# A minibinder along the strand edge of a Limnohabitans autotransporter

At the centre of this site sat a leucine with two jobs. Its backbone offered hydrogen bonds to an incoming strand, and its side chain offered a hydrophobic surface to a helix. It belonged to our target, an autotransporter domain-containing protein from an unclassified Limnohabitans.

The target sequence, possibly one domain of the protein: MANDNTAPSNAEPKVQWGMSLGLNRYTESKMQLLGTEIGLHARLSGVNMLPNWQLEGDVLLGRQKYTSNGTGDLNGVLNVETRWRALAPVYRTGEGQEGLSAGLGLHTLWNDLRGTTTTNHAGYERLATQIWLPVRWTSAAAWELEGGLLLRGTHTSRLSQANSINADIHNTQKSGAYMQASTSLKLEDGTRLSPFVRFTSLGDSNTVRSGSQLWVEPRSQRWQIGAVLNF

The starting minibinder, 84 residues long: PSRLRVGISSPALEPPPEHNLSDKKLDKVLKAVADVVDSLKDDGDLDVQPKDVYVEEDDDDGDLTVTLEYDDGDETVIEIEDDD

Computed backbone of the complex, before any changes:
Amino acid sequence: MANDNTAPSNAEPKVQWGMSLGLNRYTESKMQLLGTEIGLHARLSGVNMLPNWQLEGDVLLGRQKYTSNGTGDLNGVLNVETRWRALAPVYRTGEGQEGLSAGLGLHTLWNDLRGTTTTNHAGYERLATQIWLPVRWTSAAAWELEGGLLLRGTHTSRLSQANSINADIHNTQKSGAYMQASTSLKLEDGTRLSPFVRFTSLGDSNTVRSGSQLWVEPRSQRWQIGAVLNF
Amino acid sequence: PSRLRVGISSPALEPPPEHNLSDKKLDKVLKAVADVVDSLKDDGDLDVQPKDVYVEEDDDDGDLTVTLEYDDGDETVIEIEDDD
């Protein structure tokens, strides 16, 4: 979410709210999820004891189509993503907001793939919880460029939902990175429209045993593109 | 030979293949395969997903020969000695 980077960096807290609409494409070697997402976004800056820190919350709700090589299709897959972030200033180029920030992020992603695919395969819920190390450049020209490295993640696959004899699977995700670019366009009524693009790549998880099987959450890639309308 | 499967998280589950391994031997095989797969991925030596595991037991000493097959048809062979 791009902000008004010309705002003062002191004194009073500023809360910036936004709503977003976008497209999400998540891919693995044998499947993809593709669909729209809407979101609510908040950024709090200028907190008295934490000057120039940025505290953020995002909630995204999506409806996706599952397509695959070999397991059929499934419509109406719900996604919920949350992001909770705190970024501290690392370097500032002047009195404005331009500079480099870094911090921590806690992100969750829930996919509800319960249902029966067109090939009669049964689906199940997936939940990822991830700790990220973000770095953000904020320019005076209303651009934000951000990247992050995955510190650690967990991924739960609720396989018992597909067949009650299965145990649920818990994997550890070890590596990943994302990049995001956004800008801000001031509209005539004073609101700001902030188009964005985000790319996330995760590596393979560890291998875990359940019964006579071994399970891995495979590497994945995710694109999100859309815009935030800020108030 | 016994066949085991490495699962990939997706909404489609196939039933596990049948096998004739004892619980002790199954534990040894699955642990060895998991350790090898994780090690190869950590070192960057493995870009494809594991698919199947085949196990053959030597009639004389009970040693196990484990063949790990990947999506591209490559294989890794693991030898496991029967200590008991």
């Amino acid at each position: 979410m791009a902000n008004d980077n010309t705002a003062p960096s002191n004194a009073e807290p500023k809360v910036q709210w936004g709503m977003s609409l976008g497209l999400n494409r998540y891919t693995e070697s044998k499947m993809q999820l593709l669909g729209t997402e809407i979101g609510l976004h908040a950024r709090l800056s200028g907190v008295n004891m934490l000057p120039n820190w940025q505290l953020e919350g995002d909630v995204l709700l999506g409806r996706q189509k599952y397509t695959s090589n070999g397991t059929g299709d499934l419509n109406g897959v719900l996604n919920v993503e949350t992001r909770w972030r705190a970024l501290a200033p690392v370097y500032r180029t002047g009195e404005g907001q331009e500079g480099l920030s870094a911090g921590l992020g806690l992100h969750t992603l829930w996919n509800d793939l319960r249902g029966t695919t067109t090939t009669n395969h049964a689906g199940y819920e997936r939940l990822a919880t991830q700790i990220w190390l973000p770095v953000r450049w904020t320019s005076a020209a209303a651009w934000e460029l951000e990247g992050g490295l995955l510190l650690r993640g967990t991924h739960t696959s609720r396989l018992s939902q597909a067949n009650s004899i299965n145990a649920d699977i818990h994997n550890t995700q070890k590596s990943g990175a994302y990049m995001q670019a956004s800008t801000s366009l001031k509209l005539e009524d004073g609101t700001r429209l902030s188009p964005f693009v985000r790319f996330t790549s995760l590596g393979d998880s560890n291998t875990v045993r359940s019964g006579s099987q071994l399970w891995v959450e495979p590497r994945s890639q995710r694109w999100q593109i859309g815009a935030v309308l800020n108030f | 030979p016994s066949r085991l499967r490495v699962g990939i998280s997706s909404p489609a589950l196939e039933p596990p293949p049948e096998h004739n391994l004892s619980d002790k031997k199954l534990d040894k095989v699955l642990k060895a395969v998991a350790d090898v797969v994780d090690s190869l991925k950590d070192d960057g030596d493995l870009d494809v997903q594991p698919k199947d595991v085949y196990v053959e037991e030597d009639d004389d000493d009970g040693d196990l020969t484990v063949t790990l097959e990947y999506d591209d048809g490559d294989e890794t062979v693991i030898e496991i000695e029967d200590d008991d």

Every structure and every change in binding here came from computation, and none was measured at the bench.

That leucine was target L214. The binder's first strand paired with target L214 and V216, the following loop reached target Y124 and S157, and the first helix lay across target residues from D204 to L214. A script chose the mutations, always applying them to the best design so far, which we'll call the baseline.

## The paired strand and its surroundings

We began with R5K/A12M/L30A/V33A. Seemingly, this variant's predicted affinity was lower than the baseline's. Binder L30 and V33 had both rested against target L214, with L30 also reaching target R209 and S212. Binder R5 had paired with the L214 backbone, and A12 had touched target T71 and H121. The variant could not be placed reliably. Shrinking two side chains to alanine may have uncovered the target's leucine, but the four mutations cannot be separated.

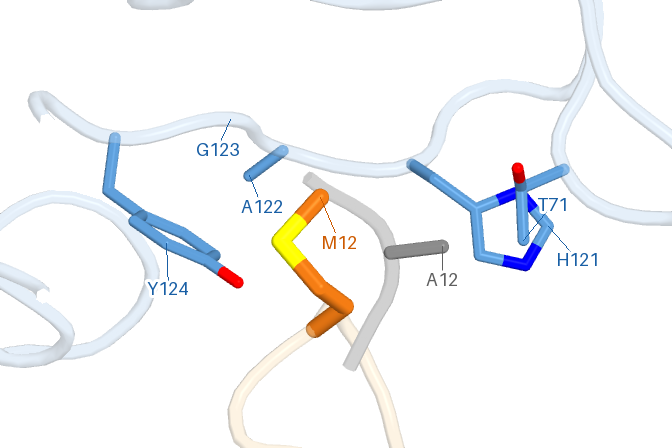
A12M near target T71 and H121, with the variant laid onto the earlier pose, the old side chain gray, the new one orange and target residues blue. Each close-up shows one of several predicted models, with close polar atoms joined by dashes; the description keeps to bonds found in a majority of the models.

Next came V48S. If this mutation was introduced, binding was predicted to weaken. Binder V48, in a loop, had no lasting contact with the target, and the serine variant had no dependable pose. The contacts do not explain this, though the valine may have supported the binder's own fold.

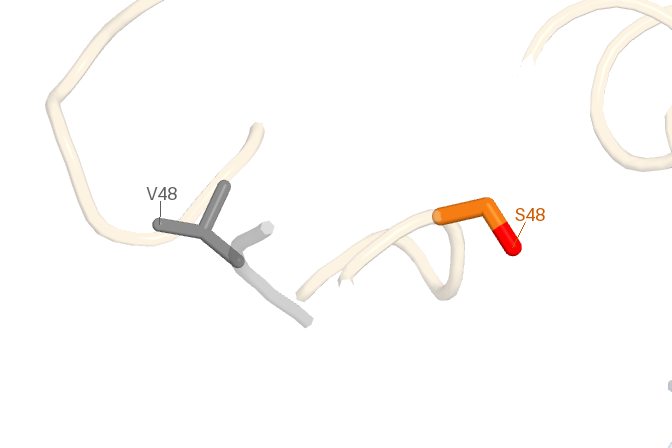
V48S, with the variant laid onto the earlier pose and no target residue close enough to draw.

Introducing G7A/S9N/Q49M/E79Y raised the predicted affinity greatly. Binder A7 kept glycine's backbone bonds to target L214 and V216 and set its methyl group against target W215. Binder N9 kept serine's hydrogen bonds to target S157 and E217, while its longer amide also reached target N171. At binder position 49, methionine traded a hydrogen bond to target D204 for hydrophobic contact with target V216. Binder Y79, like the glutamate before it, had no steady partner.

Elsewhere, binder P11 moved from target Y66 and L113 to T71 and Y124. Binder D47 gained a salt bridge to target R219, and binder K41 lost one to target D204. Better filling around the paired strand is a plausible explanation, although no one mutation can claim it. All four entered the baseline.

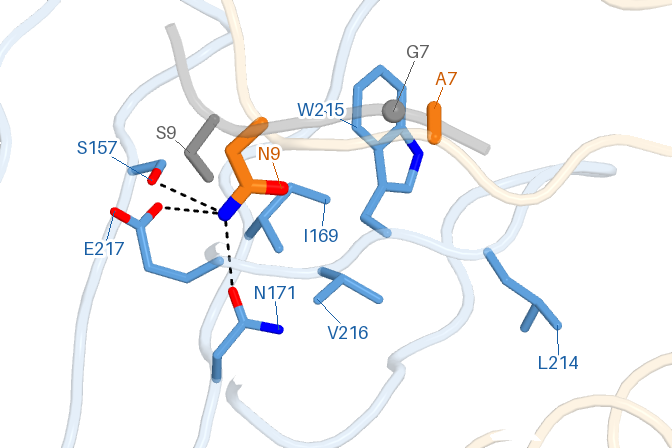
S9N and G7A with target S157, N171 and L214 through E217.

## The helix and the residues beside it

The S2D/V37L variant seemingly had a higher predicted affinity than the baseline. Binder position 2 made no steady contact with either side chain. Binder V37 had leaned on target T207, which the leucine only grazed, and binder D47 exchanged its salt bridge to target R219 for a backbone hydrogen bond. These changes offer no clear reason for the gain. Both mutations were carried forward.

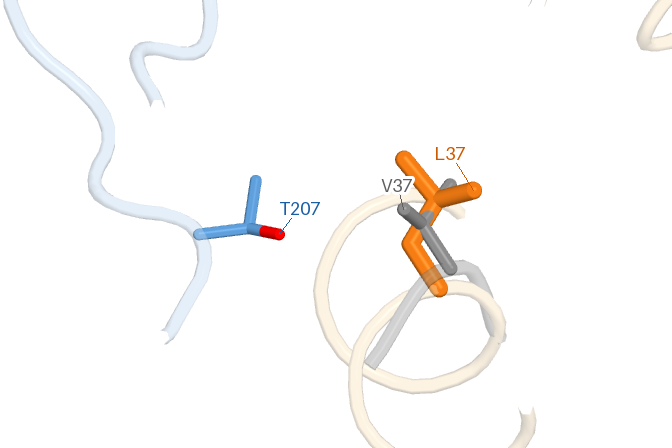
V37L beside target T207.

With P16A/L26R/A34I/L46R, binding was expected to weaken sharply. Binder P16 had lain against target Q213, L26 against target S212, and A34 against target T207 and L214, while L46 had brushed target R219. No convincing complex emerged. Isoleucine may have crowded a space suited to alanine, and the new arginines may have been repelled by arginines on the target, but neither idea was tested alone.

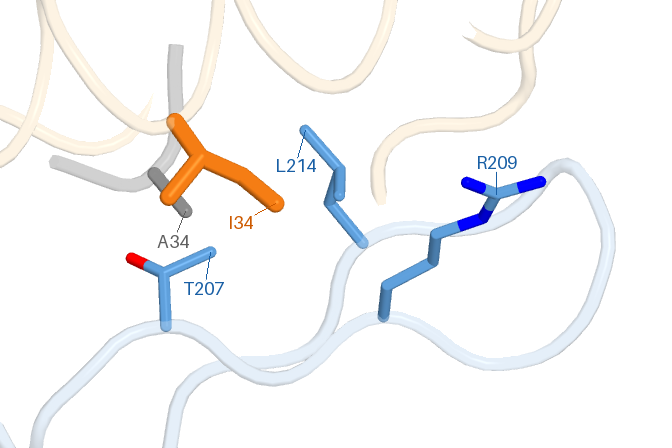
A34I with target T207, R209 and L214.

Introducing L26H by itself lowered the predicted affinity greatly. The leucine's contact with target S212 gave way to a model with no trustworthy pose. Here the cause was a single substitution. A flexible, nonpolar side chain probably fitted this part of the helix better than a polar ring, which also agrees with the outcome of the variant carrying arginine there.

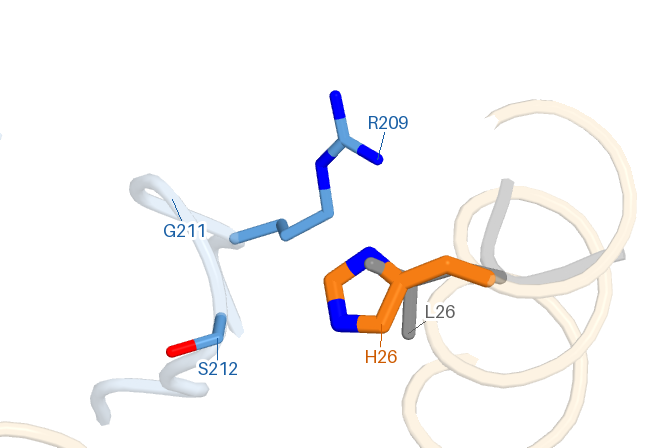
L26H near target R209, G211 and S212.

For A7V/L26H, the computed affinity again appeared far below the baseline's. Binder A7 had fitted against target W215 and L26 against target S212, but the variant's position was uncertain. Since L26H had done comparable damage alone, we learned little about valine, except that it brought no rescue.

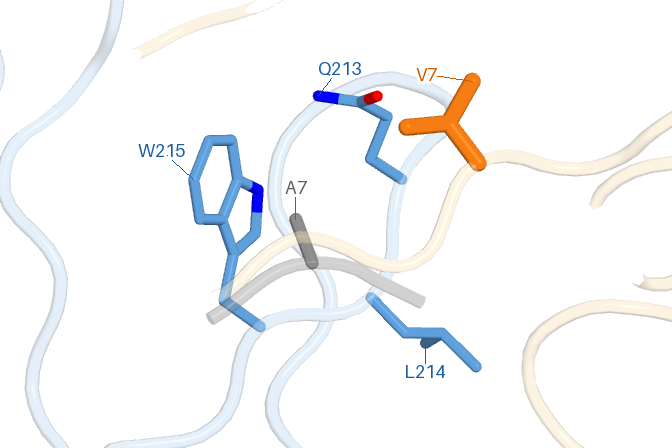
A7V beside target Q213, L214 and W215, with the variant laid onto the earlier pose.

If D27E/M49W was introduced, binding was predicted to fall steeply. Binder D27 had formed a salt bridge with target R209, and M49 had covered target V216. Neither contact could be followed, because the variant found no reliable placement. Glutamate keeps the charge but extends its reach, and tryptophan is much bulkier and stiffer than methionine, so either could have spoiled the fit.

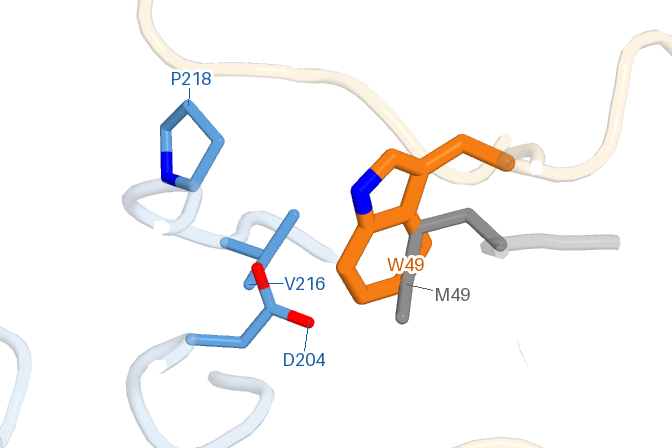
M49W with target D204, V216 and P218.

## The loops and the polar contacts

Introducing N9G/V33A/M49D/D72N lowered the predicted affinity. Binder G9 retained the backbone bond to target V216 but lost asparagine's links to target Y124, S157, N171 and E217. Binder A33 only skimmed target L214, and D49 left target V216 for a glancing contact with target S29. Binder position 72 had no steady partner before or after. New contacts from binder P11 and A12 apparently did not make up for the polar and hydrophobic ones lost.

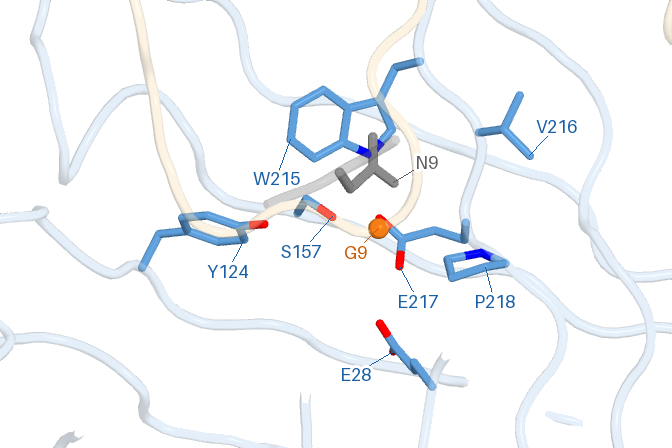
N9G with target Y124, S157, V216 and E217.

The P15D/D27N/D42L/D47E variant seemingly had a far lower predicted affinity than the baseline. Binder D27 had supplied the charge opposite target R209, and D47 had made a backbone hydrogen bond to target R219. Binder P15 and D42 had only lightly touched target Q213 and K174, respectively. The variant's pose was unresolved. Neutralizing D27 is one possible cause, though it came with three other changes.

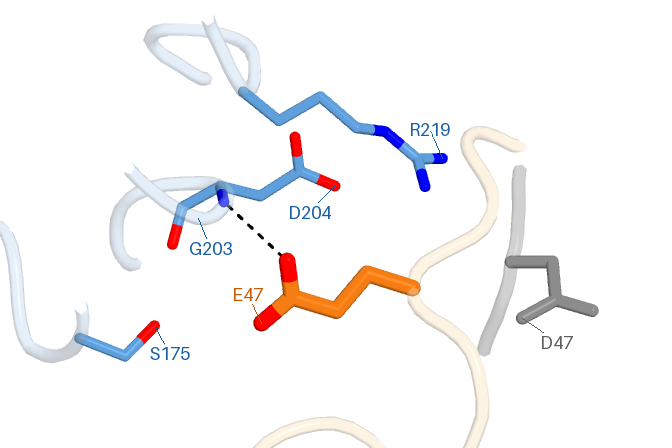
D47E near target D204 and R219.

With R5V/N9D/S10F/P15H, modelled binding was much weaker. Binder R5 had lain along target Q213 and hydrogen bonded to it, N9 had held its polar network, S10 had made a backbone bond to target Y124, and P15 had been marginal. No credible pose remained. Aspartate at position 9 lacks asparagine's side-chain donor and would bring a negative charge near target E217, a likely but unisolated problem.

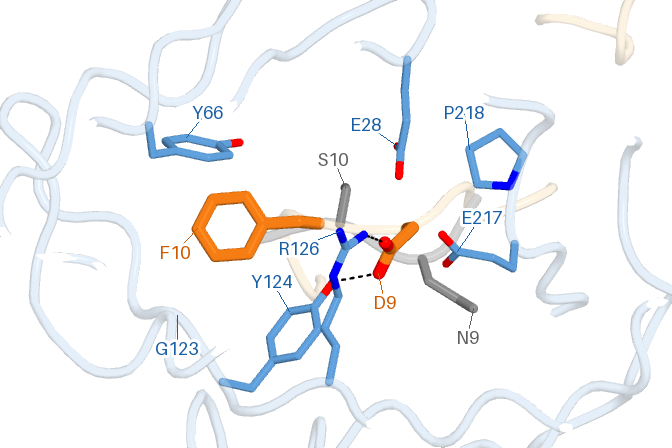
N9D and S10F with target Y66, Y124, R126 and E217.

Introducing K41F cut the predicted affinity sharply. Binder K41 had rested against target D204 and hydrogen bonded to target T207 and the backbone of target S205. Phenylalanine found contacts with target K174, S205 and N206, but its ring cannot make those hydrogen bonds. Binder D47 also lost its bond to target R219. This polar patch apparently suited an amino group better than an aromatic surface.

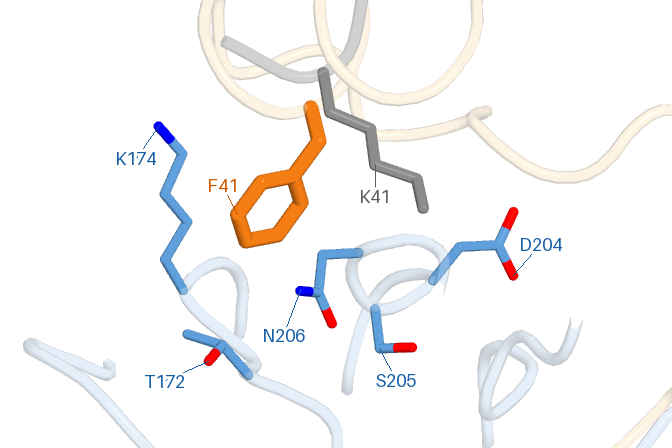
K41F with target K174, D204, S205 and N206, the old binder laid onto the new pose.

## Away from the interface

The Y54T variant's predicted affinity was seemingly higher than the baseline's. Binder position 54, in the second strand, had no steady target contact with either residue, so the interface gave no explanation. Threonine favors strands and may have helped the binder's fold. This mutation joined the baseline.

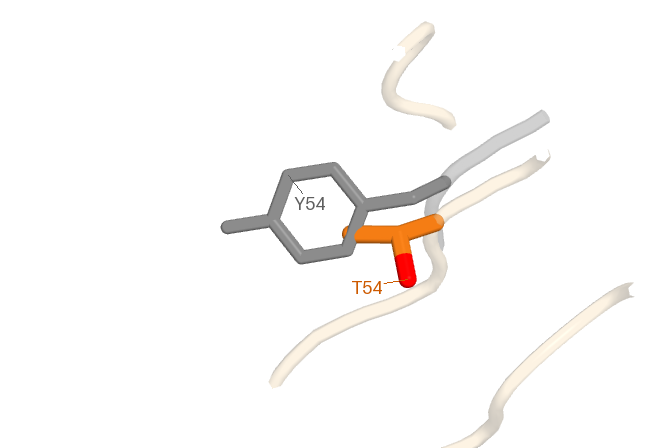
Y54T, with no target residue close enough to draw.

If D72N was introduced, binding was expected to weaken greatly. This binder loop position also lacked a steady partner before and after. Binder A12 gained contact with target T71, and binder R5 stopped resting against target Q213, but such small shifts hardly account for so large a drop. An earlier variant containing D72N had fallen less, from a different baseline, so the effect may depend on context.

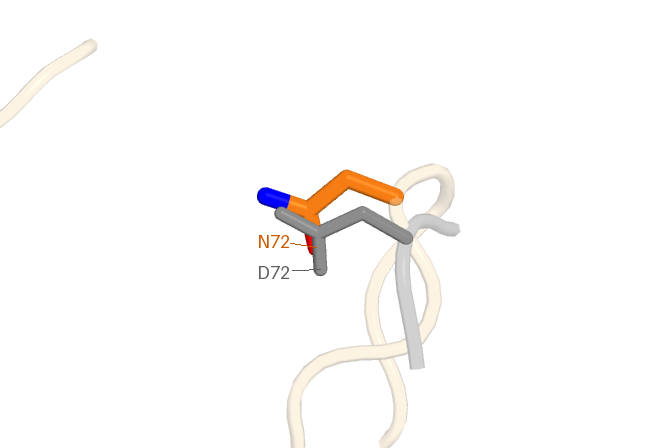
D72N, with no target residue near enough to be shown.

## The first strand and its adjoining loop

Introducing A7H/I8L lowered the predicted affinity a great deal. Binder H7 kept the backbone pairing and the contact with target W215, and added a hydrogen bond to target Q213. Binder R5, however, lost its hold on that same glutamine. Binder L8 kept target P218 but lost isoleucine's contact with target K30, and binder A34 came away from target L214. The histidine may have displaced R5, although I8L could share the responsibility.

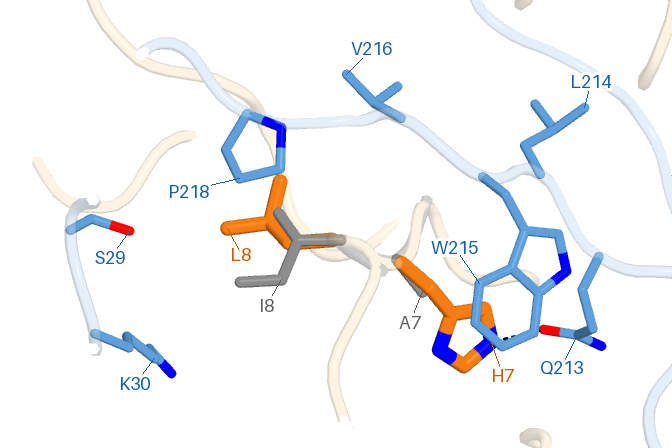
A7H and I8L with target K30, Q213, W215 and P218.

For N9G/E81P, the computed affinity appeared far lower than the baseline's. Once again binder G9 kept only the backbone bond to target V216, giving up target Y124, S157, N171 and E217. Binder P11 shifted from target Y124 toward Y66 and G123. Position 81 made no steady contact as glutamate or proline. Losing the asparagine network is the likelier cause and fits both glycine variants, though proline could have affected the fold.

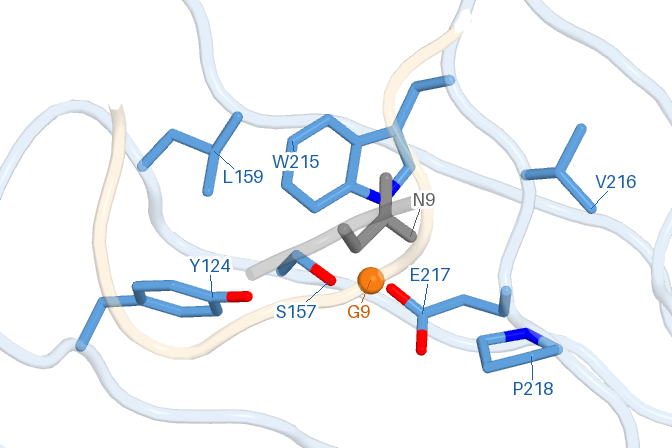
N9G with target Y124, S157, W215, V216 and E217.

## What this surface wants

The best design carried S2D/G7A/S9N/V37L/Q49M/Y54T/E79Y. It had a confidently modelled interface and was predicted to bind far better than the starting design.

Its sequence: PDRLRVAINSPALEPPPEHNLSDKKLDKVLKAVADVLDSLKDDGDLDVMPKDVTVEEDDDDGDLTVTLEYDDGDETVIYIEDDD

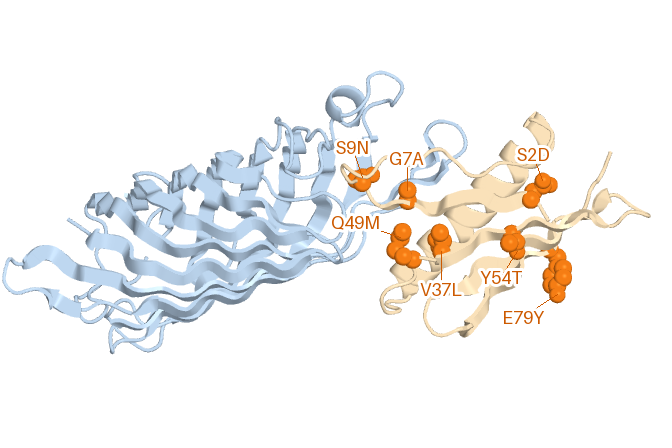
The whole final complex, with the target pale blue, the binder pale orange and side chains that differ from the start as orange spheres.

The predictions favored a binder strand paired with target L214 and V216. They favored a small alanine at binder position 7 against target W215, an asparagine at 9 bonding to target S157, N171 and E217, and a flexible methionine at 49 over target V216. These three arrived together, so their separate contributions remain inferred. Binder R5 along target Q213 and I8 against target P218 flanked the pairing.

On the helix, the favored design kept nonpolar L30, V33 and A34 around target L214, with D27 opposite target R209. The clearest single-mutation evidence at the interface supported leucine at binder position 26 and a hydrogen-bonding lysine at 41.

The predictions argued against histidine at 26 and phenylalanine at 41 and, less directly, against bulk at 7, glycine or aspartate at 9, and tryptophan or aspartate at 49. They also favored V48, T54 and D72 in the binder, so even positions without a steady target contact should be changed with care.